# Fitting a minibinder to a lipocalin-like protein

The target is a lipocalin-like domain-containing protein from Candidatus Pedobacter colombiensis: MYLKKINKLSTLTTVLMLTGLLANAQLQQQPSPDLTGVWIYNAQKSNLQSYPAFVFPKGLIVKTSRDSVFVSQVISYAEGKIGANTQPVKYALDGTPSEVVVSDSTKVRLTFKISADRKSATKNIRLFYTNKPDQVLRNTNDIWTLSEDGKALALLFTDQVDGRKAYTVKGIFDRYN

The starting binder has 63 residues in three helices: MDKELIKEFEELIEEAKEDAEDPKDAILIVLLSFLEQIGFSGSKDEEAKKLKKFILKLIKKFK

The site includes an aromatic patch around the target's Y51 and F54, a hydrophobic stretch formed by V89, V100, V102 and V108, and the positive charges of R138 and R164. The binder lays helix 2 across it, with helix 1 on the F54 side and helix 3 near the target's S103 and Y129.

Every structure and binding outcome here is computed, with nothing measured in a lab. Each mutant is built on the current lead, the best design so far, and compared with it.

## Helix 2 and its flanking contacts

The first mutant is F34S+I38F+G39V+K60I. In the starting binder, F34 rests against the target's F54 and Y77, I38 has no stable partner, G39 grazes target V101 and V102, and K60 lies against target Y129. This variant is predicted to lose a great deal of affinity. S34 gives up the aromatic contacts, F38 finds no partner, V39 presses on target V102, and I60 stays with Y129. Losing the ring at 34 or crowding position 39 could each be responsible.

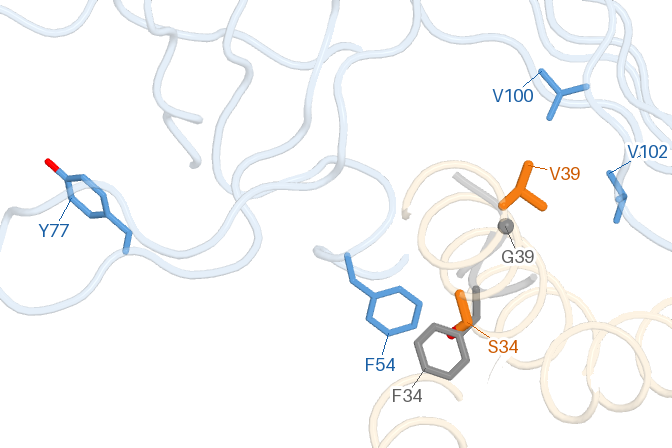
F34S and G39V near target F54, Y77, V100 and V102, with old side chains in gray, new ones in orange and target residues in blue. Dashes in these pictures mark polar contacts in a single prediction; the discussion ignores those that don't recur across predictions.

K52D changes a binder lysine that hydrogen bonds to the backbone of target V102 and touches S103. The computed outcome is a decline in binding. The aspartate keeps the S103 contact but not the hydrogen bond. Its negative charge may be unwelcome so near the target's D104.

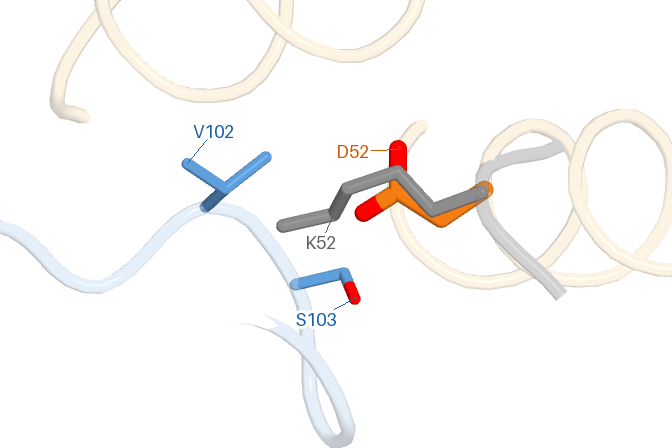
K52D beside target V102 and S103.

Next comes L12I+A26L+E36Q+F40Y. The binder's L12 touches target F54, A26 brushes P52, and E36 forms a salt bridge with R138, while binder F40 sits among target T86, V89, V100 and V108. The combination is expected to lower affinity. I12 and Y40 keep the old contacts and L26 reaches target Y51 and P52. Q36 touches target L127 and holds R138 with only a neutral hydrogen bond. The lost charge pair is a plausible cause, though it is not tested alone.

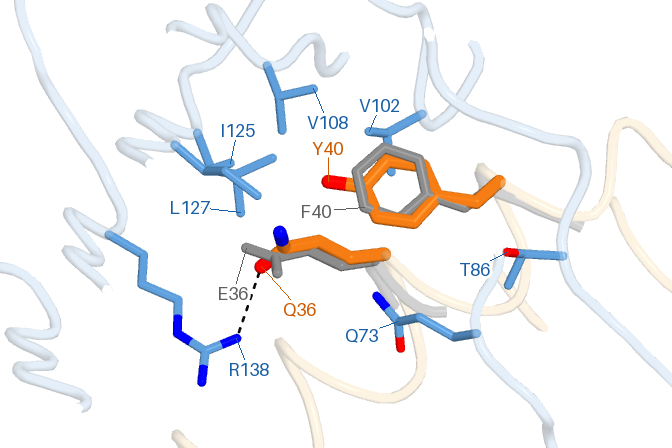
F40Y and E36Q among target residues including T86, V108, L127 and R138.

D19E+D22N+D25K+E36R alters several of the binder's acids. D19 skims target S50, D22 and D25 pair with target R164, and E36 pairs with R138. Here the changes sharply lower predicted binding, and the binder can no longer be placed reliably. Putting positive charges where acids faced arginines probably turns attraction into repulsion.

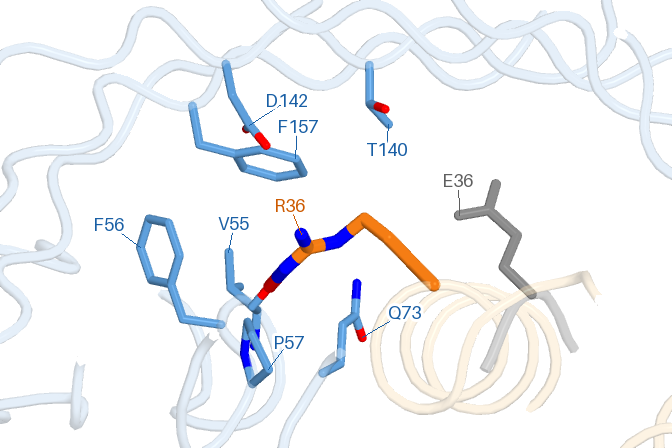
E36R with target residues including F56, Q73, D142 and F157.

L5W+S33Y+Q37L+K52I spans all three helices. Binder L5 touches target I82. S33 and Q37 both touch target F54 and hydrogen bond to R138 and Y77 respectively, and binder K52 bonds to the target's V102 backbone. The variant loses much of its modelled affinity. The binder shifts, with W5 and L37 against target I75, while Y33 and I52 make only glancing contact. Tyrosine may be too large for position 33, but any of the changes could contribute.

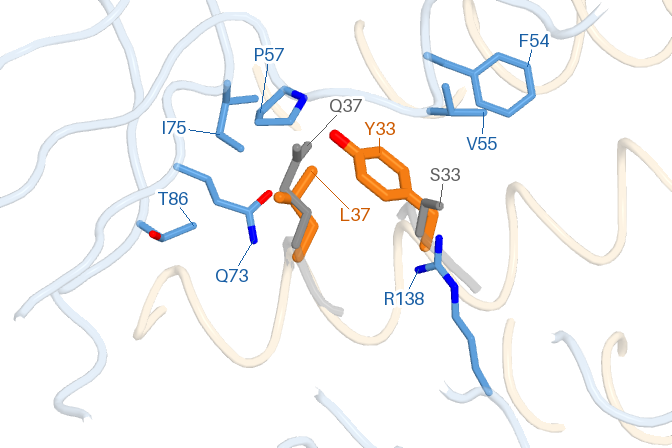
Q37L and S33Y near target F54, Q73, I75, T86 and R138.

G39K puts a long, charged side chain where the binder's glycine just reaches target V101 and V102. The predicted result is a steep decline, with no dependable binding arrangement. Together with the earlier mutant containing G39V, this suggests that helix 2 passes too close to the target here to fit much of a side chain. The starting design remains the current lead.

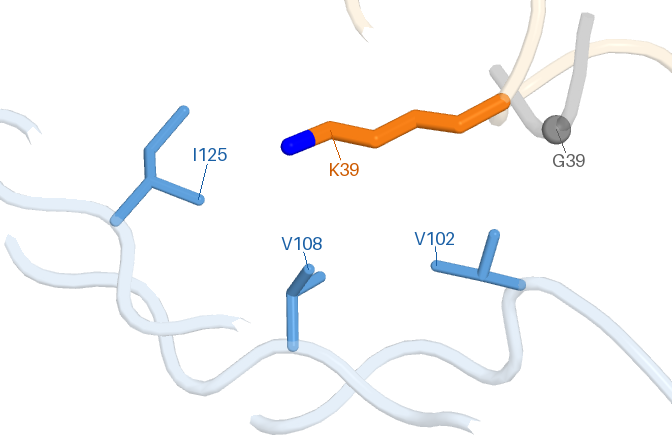
G39K with target V102, V108 and I125.

## Helix 1 at the aromatic patch

L12N replaces a binder leucine lying against target F54 with a smaller, polar residue. It is expected to raise affinity, and this mutant becomes the current lead. N12 still touches F54, but the binder settles differently. Its E4 reaches target A84, and L5 and E8 meet target I75, while E8 leaves Y77 and binder I29 and V30 leave P52. The benefit may come from this repositioning more than from any bond made by the asparagine.

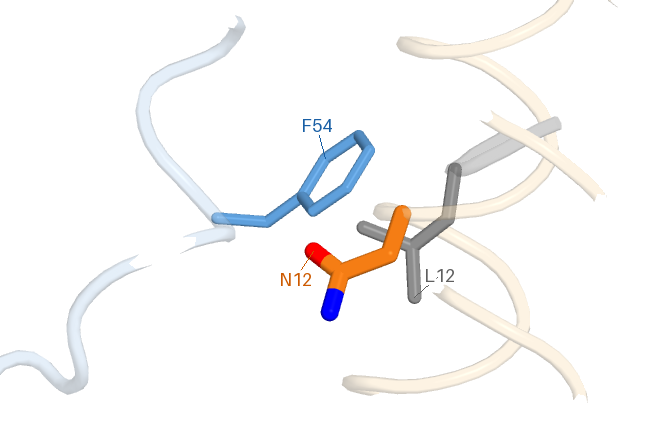
L12N beside target F54.

## Helix 3 along the rim

K52L returns to the binder lysine that touches target V102 and S103 and bonds to the V102 backbone. Here the change keeps predicted binding about steady, and it is not carried forward. Leucine lies against V102 without a hydrogen bond, so that bond appears dispensable in this lead. The earlier trouble with aspartate may reflect its charge or its poorer nonpolar contact.

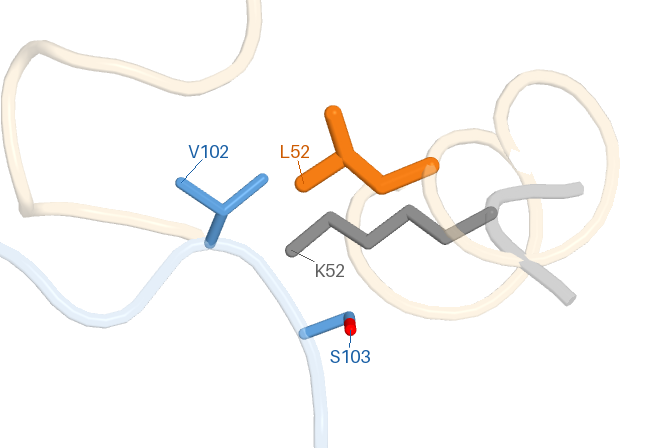
K52L beside target V102 and S103.

I59L rearranges the branching of a binder side chain that only skims target L137. The variant is predicted to suffer a large loss of affinity. L59 has no lasting target contact. Elsewhere, binder F40 loses target L110 and K63 fits less closely against target D162, while the start of the binder gains contacts. These scattered differences do not readily explain so large an effect.

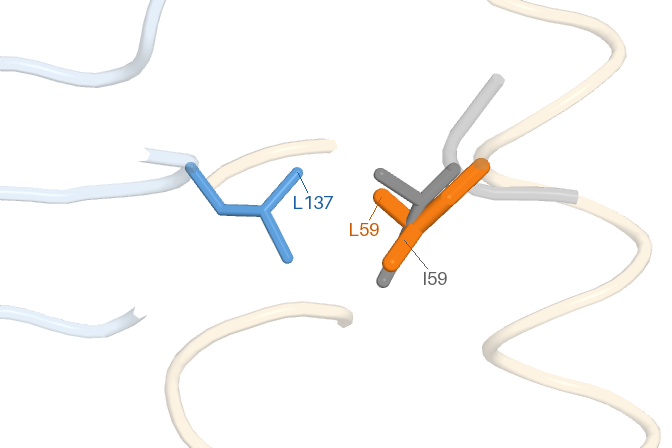
I59L near target L137.

## The central face of helix 2

In E15I+D22T+F40R+F62W, the binder's original E15 touches target P52 and F54 and bonds to the A53 backbone. D22 and F62 lie at the fringe of target R164, and F40 nestles among target V89, V100, V108 and L110. The computed outcome is a severe decline. R40 retains only V89 and V108, I15 only F54, T22 has no stable contact, and W62 stays peripheral. A charge in the hydrophobic pocket is a likely cost, perhaps compounded by losing the E15 hydrogen bond.

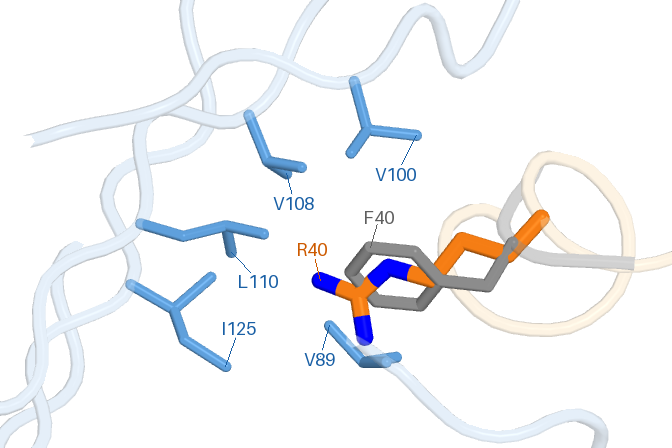
F40R among target V89, V100, V108, L110 and I125.

I29P changes a helix 2 residue that leans on target Y167. It is expected to lower affinity greatly. Proline only grazes the surrounding target residues, and binder E21 loses its hydrogen bond to target S50. Because proline lacks the backbone NH that a helix relies on, it probably distorts helix 2 as well as shrinking the contact.

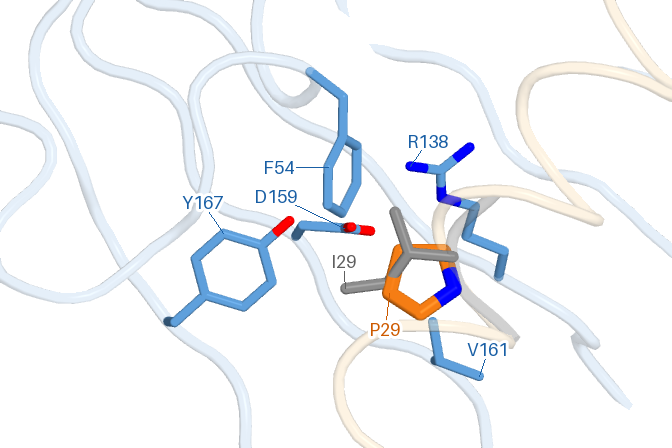
I29P near target F54, R138, D159, V161 and Y167.

S33N+L35Y+Q37D+F40L stays within helix 2. Binder S33 bonds to target R138, L35 touches V102, Q37 brushes Q73, and F40 fills the target's valine-lined pocket. Here the changes raise predicted binding, and all four join L12N in the current lead.

N33 keeps the R138 bond and adds one to the backbone of target F54. Y35 lies against target V102, S103, T106 and L127 and hydrogen bonds to S103 and T106. D37 remains marginal, L40 holds target V89 and V100, and neighboring binder S41 gains a bond to the target's Q87 backbone. Tyrosine seems well suited to a patch that mixes nonpolar and hydroxyl-bearing side chains, but no single change can be given the credit.

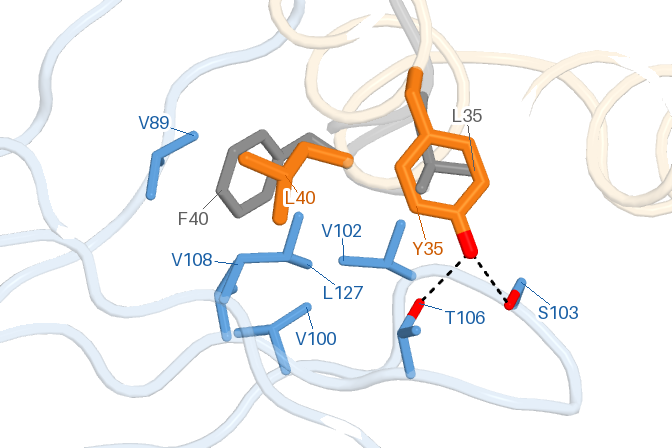
F40L and L35Y with target V89, V100, V102, S103, T106, V108 and L127.

## The charged contacts

E4I+D25N+L28F+E36L removes three binder acids and enlarges a leucine. E4 touches target I75 and A84, and L28 touches target V161 and R164. D25 and E36 form salt bridges with the target's R164 and R138 respectively. The variant loses substantial affinity in the prediction. I4 and F28 keep the same partners, but N25 offers R164 only a hydrogen bond, and L36 leaves R138 for target L127. The missing salt bridges are the likeliest explanation, although binder N33 and S41 also lose their bonds to the target backbone.

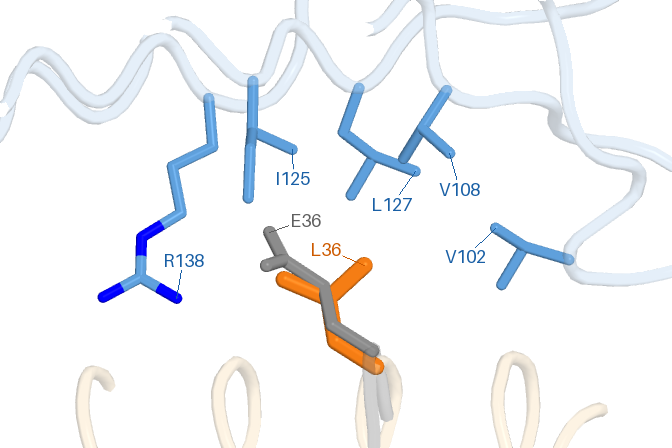
E36L among target V102, V108, I125, L127 and R138.

E4I+E36I+K60E+K63L again changes binder E4, beside target I75 and A84, and E36, the partner of R138. It also replaces K60, against target Y129, and K63, which pairs with target D162. The predicted outcome is a large decline, and no trustworthy pose emerges. Removing the salt bridges at both 36 and 63 may leave too little to orient the binder.

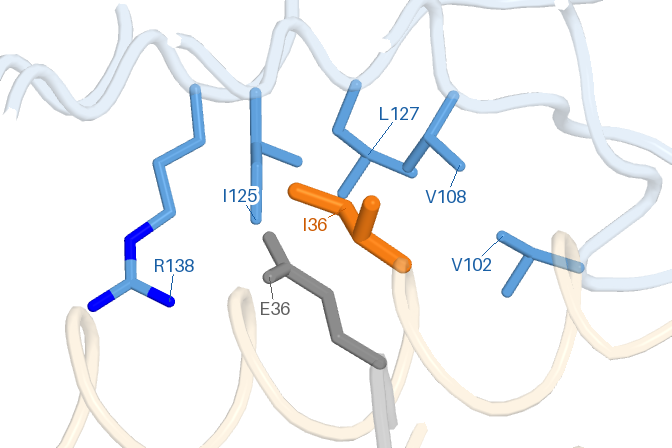
E36I laid onto the earlier design's pose, with target V102, V108, I125, L127 and R138.

## The ends of helix 3

E46P changes a binder residue early in helix 3 that has no regular contact with the target. It is expected to leave affinity essentially intact, and the current lead stays. P46 also stays clear of the target. Binder K49 gains a salt bridge with target D104, while S41 loses its bond to Q87. Proline is generally easier to accommodate near the start of a helix, which may explain the contrast with I29P.

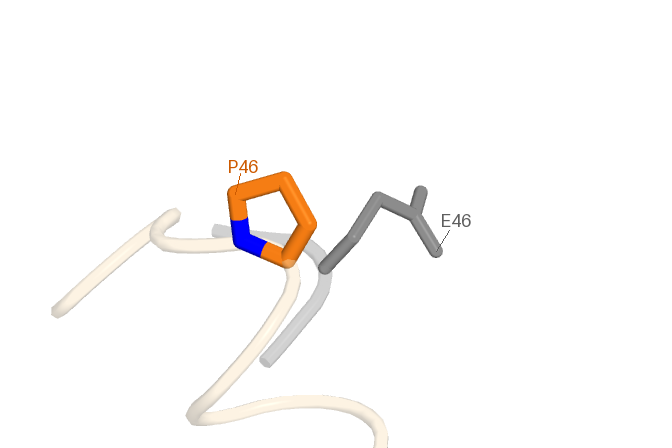
E46P, with no target residue close enough to draw.

K60E, now on its own, reverses the charge of the binder residue resting on target Y129. Here modelled binding holds about steady, and the change is not kept. Glutamate hydrogen bonds to Y129, apparently a fair exchange for the old contact. K60E alone is therefore unlikely to explain the drop in the earlier combination.

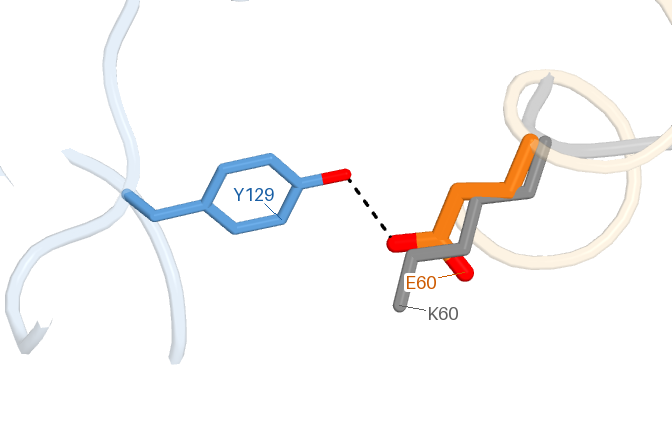
K60E beside target Y129.

## The nonpolar contacts of helix 2

In E21I+I29V+L40K+K49D, the binder's original E21 bonds to target S50, and I29 sits against target Y51, F54 and Y167. L40 touches target V89 and V100, and K49 just reaches target D104. This variant is predicted to lose affinity heavily, and its placement is too uncertain to read contacts from. Lysine in the valine pocket echoes the mutant containing F40R and is a reasonable suspect, though a new acid near D104 or either of the other changes could also matter.

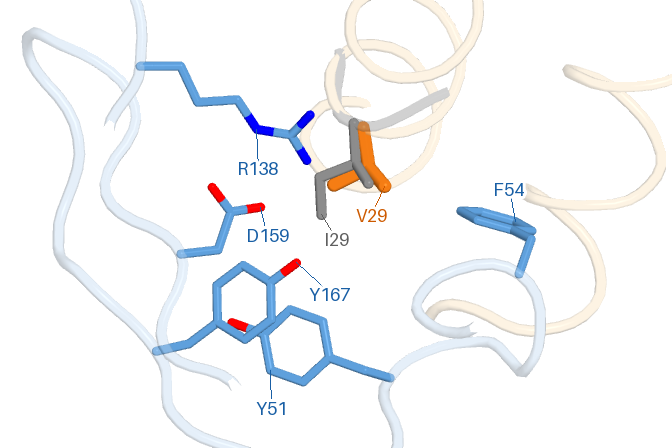
I29V laid onto the earlier design's pose, with target Y51, F54, R138, D159 and Y167.

V30A trims a binder side chain that touches target F54. The computed outcome is a large decline. The binder shifts so that A30 meets target P52, F54 and V55, and binder F9 and I13 also reach F54. Meanwhile its M1 loses target T86, and E4 loses I75 and A84. Valine may act as a spacer that holds the binder in a better position, so new contacts need not mean a better fit.

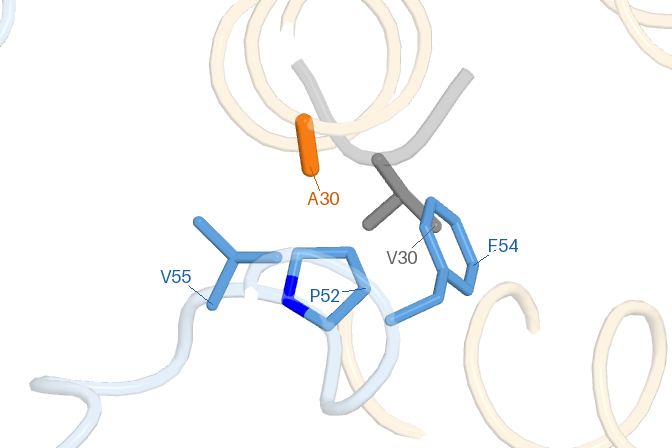
V30A with target P52, F54 and V55, the old binder laid onto the new pose.

## The whole interface

The best design overall carries L12N+S33N+L35Y+Q37D+F40L. It is predicted to bind far better than the start, and its interface is modelled with confidence.

Its sequence is: MDKELIKEFEENIEEAKEDAEDPKDAILIVLLNFYEDIGLSGSKDEEAKKLKKFILKLIKKFK

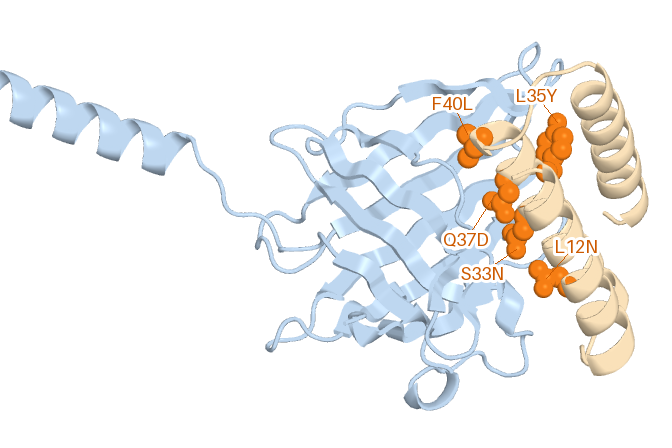
The final complex, with the target in pale blue, the binder in pale orange and the side chains that differ from the start as orange spheres.

The predictions favor a binder anchored by an unbroken helix 2, with acids at 25 and 36 facing the target's R164 and R138. Every mutant that replaces E36 fares worse, although each carries other changes too. Between those acids, the binder's nonpolar L28, I29, V30 and L32 cover the surface around target F54, V161 and Y167. The favored design also has a small hydrogen-bonding residue at 33, tyrosine at 35 reaching target S103 and T106, and a hydrophobic residue at 40, though these were only tested together.

On the binder's flanks, the predictions prefer asparagine to leucine at 12 and isoleucine to leucine at 59, and the best design keeps K63 paired with target D162. There is some freedom at binder positions 46, 52 and 60, which accept proline, leucine and glutamate respectively.

The changes to avoid in the binder, as computed, are proline at 29, alanine at 30, a bulky side chain in place of G39 and aspartate at 52. The combined mutants also argue against a positive charge at 40, and against neutralizing or reversing the acids that face the target's arginines.